# Tuning a nanobody against a thioredoxin-like protein

The surface this nanobody covers is a patch of helices and loops on a thioredoxin-like fold domain-containing protein from Bacillota. One part presents a proline, a tyrosine and basic side chains, while the neighboring part holds a serine-rich loop flanked by acidic residues.

Target sequence: MSEFASAFNLISAVAAEEAINTQEKVILFVGRPTCPYCQRFEPKLTTVVKANNLTVDYLHSEDFSQFENIQAFRDKYGIKTVPGLLVAENGQVRVVCDSSLSEEEILDFIG

Starting nanobody: QVKLEESGGGLVQAGGSLRLSCAASGSISSVSEIGWFRQAPGKEREFVADINLKDGKTYYADSVKGRFTIYRDNYKNTVYLQMNSLKPEDTAVYYCNAAGKNPEYQYWGQGTQVTVSS

All structures and outcomes here are computed by a predictive model, and none has been confirmed by experiment. Numbering runs sequentially along each chain, without an antibody scheme, and mutations always refer to the binder.

At the start, the binder's framework residues Phe37, Phe47 and Trp108 cover the target's Pro36, Tyr37, Gln39 and Arg40. The binder's Glu33, Asp50 and Asn97 also engage Arg40, while its CDR2 loop reaches the target's Glu103 and Glu105. Each trial modifies the best design so far and is compared with it.

## Trial 1: S32A

Ser32, in CDR1, only grazes the target's Ser100, and S32A removes its hydroxyl. The mutation is predicted to be harmless but brings no gain, so the starting design stays. Alanine makes the same glancing contact, which suggests that the hydroxyl contributes little.

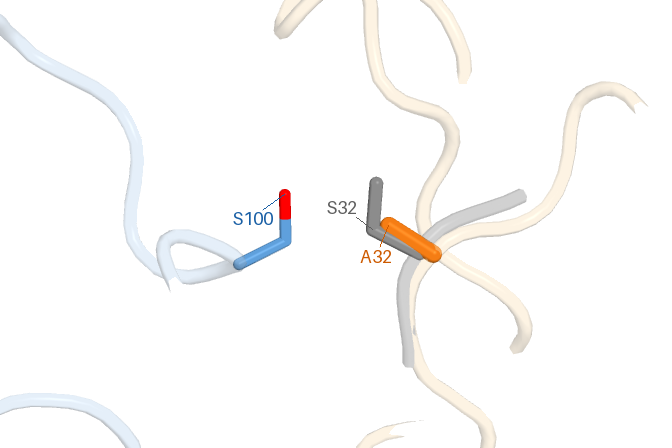
S32A beside the target's Ser100, with the old side chain gray, the new one orange and the target's residues blue. Only one of the repeated predictions is pictured each time, with dashes for its possible hydrogen bonds; the description keeps to bonds found in a majority of the models.

## Trial 2: G100L

Gly100, in CDR3, makes a backbone hydrogen bond to the target's Ser100. G100L gives it a bulky hydrophobic side chain. The variant ranks about level with the starting design, which is retained.

Leucine merely brushes Ser100, the hydrogen bond disappears, and the binder's Asn52 stops packing on the target's Ser102. Neither contact appears to be essential.

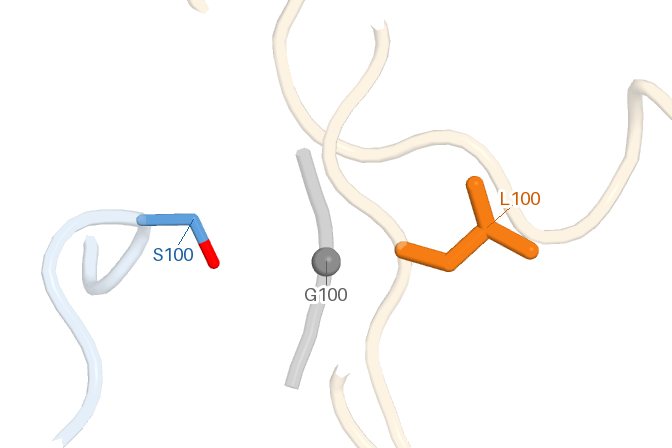
G100L with the target's Ser100.

## Trial 3: E104R

E104R reverses the charge of the binder's Glu104, a CDR3 residue with no stable target contact. The calculation favors the change, and it is carried forward.

Arginine hydrogen-bonds to the target's Thr81 and the backbone of Cys97, and packs against Cys97 and Asp98. A long, positive side chain probably suits the neighborhood of Asp98 better than another acid does, enough to offset a lost salt bridge between the binder's Lys54 and the target's Glu105.

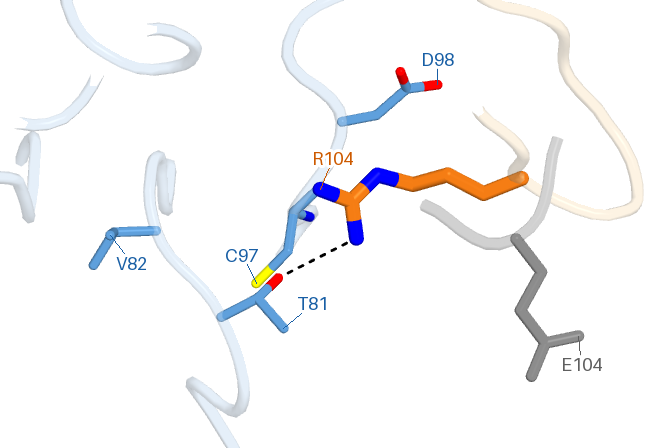
E104R with the target's Thr81, Val82, Cys97 and Asp98, the old binder overlaid on the new pose.

## Trial 4: I34M, K54R and K101R

These mutations are conservative. Ile34 in CDR1 has no lasting contact, Lys54 in CDR2 skims the target's Glu104, and Lys101 in CDR3 forms a salt bridge with the target's Glu105. The combination is a better predicted binder and becomes the best design so far.

Arg101 keeps the Glu105 bridge, while Met34 and Arg54 make no steady contact. The binder's Arg104 gains a bridge to the target's Asp98, and the target's Arg40 trades its bridge with the binder's Asp50 for a hydrogen bond with Gln106. This rearrangement may explain the gain, but no single mutation can be credited.

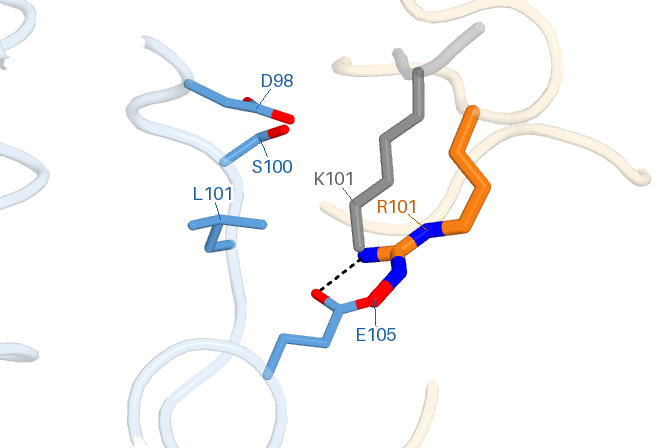
K101R with the target's Asp98, Ser100, Leu101 and Glu105.

## Trial 5: K57E, N97H and R104Q

The binder's Lys57 and Arg104 pack against and form salt bridges with the target's Glu103 and Asp98, respectively, while its Asn97 hydrogen-bonds to the target's Arg40. With K57E, N97H and R104Q together, the design ranks far lower and is dropped.

The model cannot place this variant with confidence. Reversing one positive charge and removing another opposite acidic residues is a plausible cause, though the histidine may also contribute.

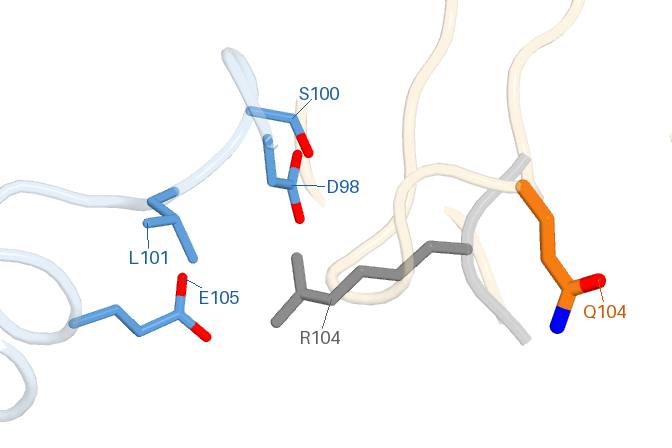
R104Q with the target's Asp98, Ser100, Leu101 and Glu105, the variant overlaid on the earlier design's pose.

## Trial 6: R101N

R101N substitutes a short, neutral amide for the arginine that pairs with the target's Glu105. It is predicted to be very harmful, so Arg101 stays.

No reliable binding pose emerges. Since both lysine and arginine reach Glu105 from here, the position seems to need a long, positively charged side chain.

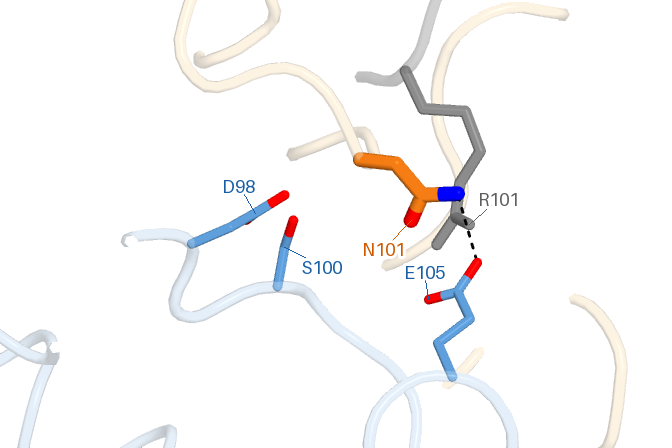
R101N with the target's Asp98, Ser100 and Glu105.

## Trial 7: Q106D

Gln106, in CDR3, hydrogen-bonds to the target's Arg40, and Q106D makes it shorter and acidic. The calculation strongly disfavors this variant, and it is set aside.

Asp106 hydrogen-bonds to the target's Tyr37 instead of pairing with Arg40, which returns to the binder's Asp50. The binder's Lys57 also loses its packing on the target's Glu103. In this pose, the added charge apparently fails to find a partner.

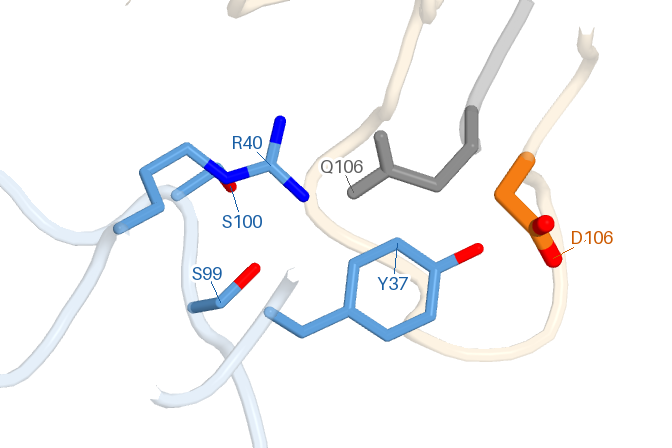
Q106D with the target's Tyr37, Arg40, Ser99 and Ser100.

## Trial 8: N52D

Asn52, in CDR2, lies in light contact with the target's Ser102. N52D keeps its shape and adds a negative charge. The result is inferior by the score and is not kept.

Aspartate retains the faint contact, and the binder's Arg54 even gains a salt bridge to the target's Glu105. The contacts do not explain the decline.

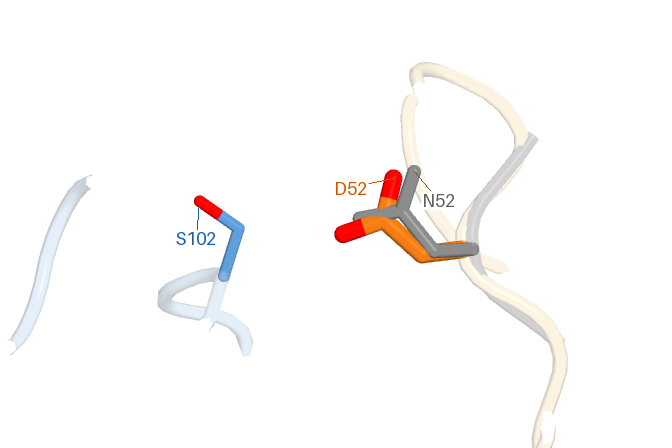
N52D with the target's Ser102.

## Trial 9: E33F

Glu33, in CDR1, forms a salt bridge with the target's Lys44 and packs on its Ser100. E33F puts an aromatic ring in its place. The variant is a much poorer predicted binder, and the trial 4 design remains the best so far.

The predicted pose becomes uncertain. Phenylalanine cannot balance the charge of Lys44 and probably fits badly in this polar spot.

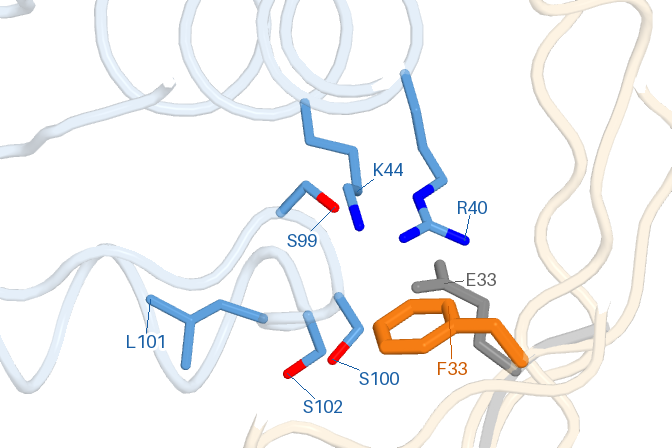
E33F with the target's Arg40, Lys44 and Ser99 to Ser102, the variant overlaid on the earlier design's pose.

## Trial 10: N52D and Q106D

This trial combines the mutations of trials 7 and 8, replacing Asn52, which grazes the target's Ser102, and Gln106, which hydrogen-bonds to its Arg40. The pair ranks higher, and both are carried forward.

Asp106 now forms a salt bridge with Arg40 and packs on the target's Tyr37. Asp52 still hardly meets Ser102, but the binder's Arg54 engages the target's Glu105 and Ser100 backbone, and its Tyr59 packs on the target's Pro43. Each mutation is disfavored alone, so the benefit depends on the pairing, perhaps through a small shift that satisfies both sides of the interface.

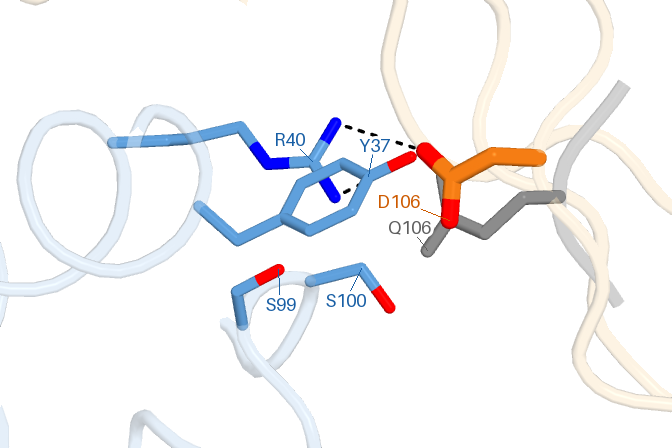
Q106D with the target's Tyr37, Arg40, Ser99 and Ser100.

## Trial 11: R54I and N97D

The binder's Arg54 now touches the target's Ser100 backbone, Ser102 and Glu105, and its Asn97 hydrogen-bonds to the target's Arg40. R54I and N97D together are disfavored by the calculation, and neither is kept.

Asp97 makes a salt bridge with Arg40, and the binder's Arg101 packs on Glu105. However, Ile54 has no stable contact, and the binder's Tyr59 leaves the target's Pro43. The losses may outweigh the new bridge, though the mutations are not tested separately.

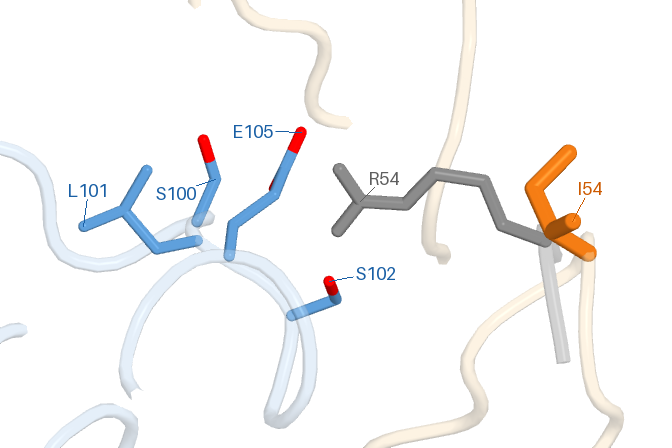
R54I with the target's Ser100, Leu101, Ser102 and Glu105.

## Trial 12: G100S

By this stage the binder's Gly100 has no steady target contact. G100S adds a small polar side chain. The mutation is predicted to be helpful and joins the best design so far.

The serine makes no steady contact either, but the binder's Glu33 gains a salt bridge with the target's Arg40. The effect is probably indirect, perhaps a change in CDR3 shape that leucine did not provide in the earlier design.

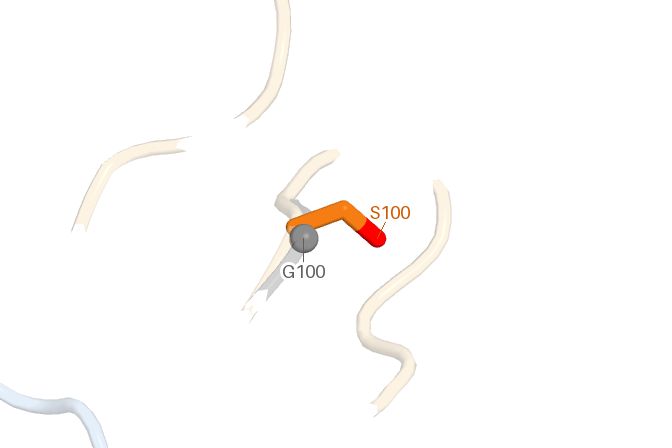
G100S, with no target residue close enough to be drawn.

## Trial 13: R54K, R101E and R104E

The binder's Arg54 and Arg101 pair with the target's Glu105, with Arg101 also hydrogen-bonding to the target's Ser100 backbone. Its Arg104 packs on and pairs with the target's Asp98. R54K preserves a charge, while R101E and R104E reverse theirs. The variant ranks far lower and is discarded.

The model finds no convincing pose. Repulsion from Asp98 and Glu105 is the likely cause, in line with trial 6, though the individual effects are unresolved.

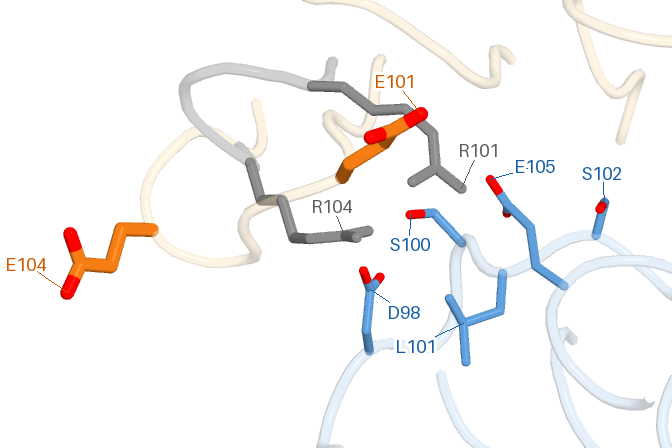
R101E and R104E with the target's Asp98, Ser100, Leu101, Ser102 and Glu105.

## Trial 14: S30I, V31I, S32V and Y105D

S30I, V31I and S32V make CDR1 more hydrophobic, and Y105D places an acid in CDR3. None of the original residues holds a contact with the target. The set is superior by the score, and all four mutations are carried forward.

The new residues also lack lasting contacts, and the only gain is the binder's Arg54 packing on the target's Ser102. Altered loop conformations might be responsible, but the contacts offer little explanation.

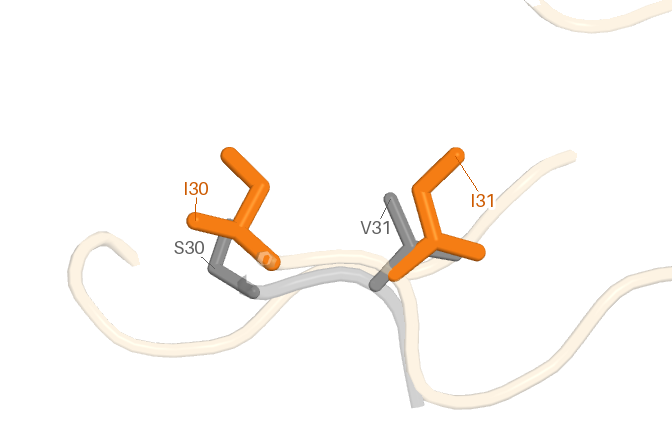
S30I and V31I, with no target residue near enough to be shown.

## Trial 15: Y59E

Tyr59, in CDR2, packs against the target's Pro43, Lys44 and Glu103 and hydrogen-bonds to Glu103. Y59E exchanges the ring for an acidic side chain. The calculation strongly disfavors it, so tyrosine stays.

Glutamate keeps only the packing on Lys44 and brings its negative charge close to Glu103. Lost packing and repulsion probably both contribute.

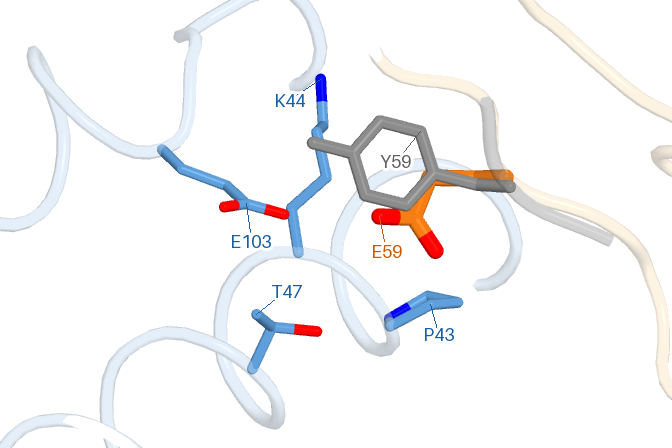
Y59E with the target's Pro43, Lys44, Thr47 and Glu103.

## Trial 16: D106L

Asp106 packs on the target's Tyr37 and forms a salt bridge with its Arg40. D106L is similar in size but hydrophobic. It is predicted to be very harmful and is not adopted.

Leucine still packs on Tyr37 but cannot pair with Arg40, which instead bridges to the binder's Asp50 and packs against its Glu33. A bridge between the binder's Glu44 and the target's Arg32 is also lost. As in trial 7, a steep drop accompanies the loss of position 106's link to Arg40, suggesting that this link matters.

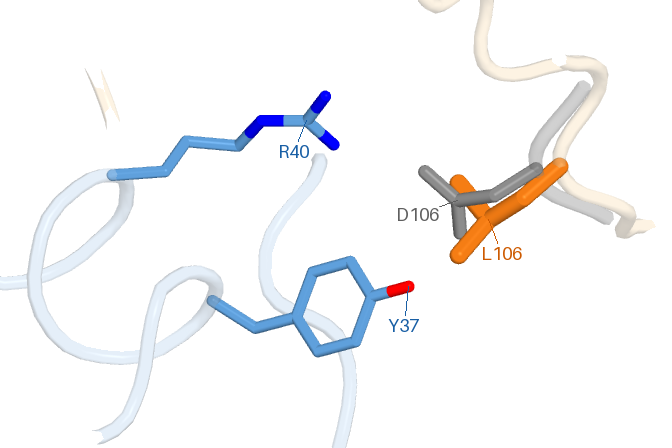
D106L with the target's Tyr37 and Arg40.

## Trial 17: D52E, R54W, K57V and D106G

D52E lengthens a residue that grazes the target's Ser102. R54W, K57V and D106G replace residues that form salt bridges with the target's Glu105, Glu103 and Arg40, respectively, and pack on the surface there. The variant is a far poorer predicted binder and is dropped.

It has no dependable pose. Removing charge pairs across the interface probably accounts for this, although no one mutation can be blamed.

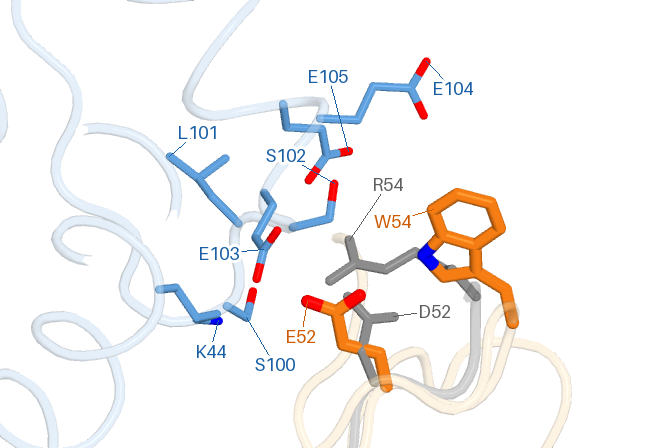
R54W and D52E with the target's Lys44 and Ser100 to Glu105, the variant overlaid on the earlier design's pose.

## The resulting design

The best design overall comes from trial 14. It carries S30I, V31I, S32V, I34M, N52D, K54R, G100S, K101R, E104R, Y105D and Q106D, ranks far higher than the start, and has a confidently predicted interface.

Final nanobody: QVKLEESGGGLVQAGGSLRLSCAASGSISIIVEMGWFRQAPGKEREFVADIDLRDGKTYYADSVKGRFTIYRDNYKNTVYLQMNSLKPEDTAVYYCNAASRNPRDDYWGQGTQVTVSS

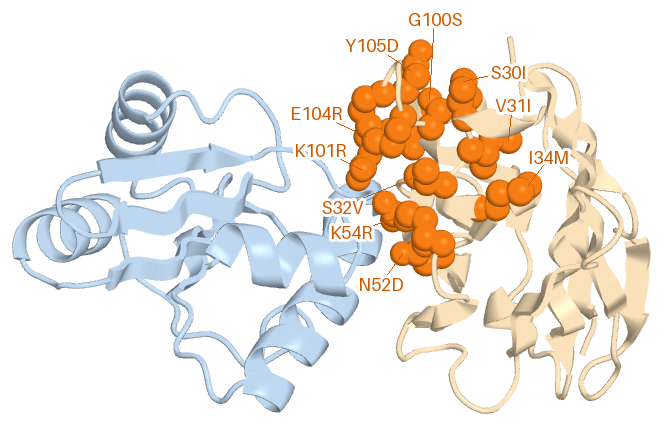
The whole final complex, with the target pale blue, the binder pale orange and side chains that differ from the start as orange spheres.

## What this target wants from a binder

The predictions favor matching charges on both parts of the site. The target's acidic Asp98, Glu103 and Glu105 are met by the binder's long, basic Arg54, Lys57, Arg101 and Arg104, with single mutations supporting positions 101 and 104 most directly. The target's basic Arg40 and Lys44 are met by the binder's Glu33, with Asn97 and Asp106 also holding Arg40. Asp106 is favored only in designs that also carry Asp52.

Aromatic residues supply much of the packing. The binder's Tyr59 spans the target's Pro43, Lys44 and Glu103, while its Phe37, Phe47 and Trp108, never varied here, cover the target's Pro36, Tyr37, Gln39 and Arg40. Binder positions 30 to 32, 100 and 105 tolerate change, and any benefit there appears indirect.

The predictions argue against acids at binder positions 59, 101 and 104, a short neutral residue at 101, and hydrophobic replacements for the charges at 33 and 106.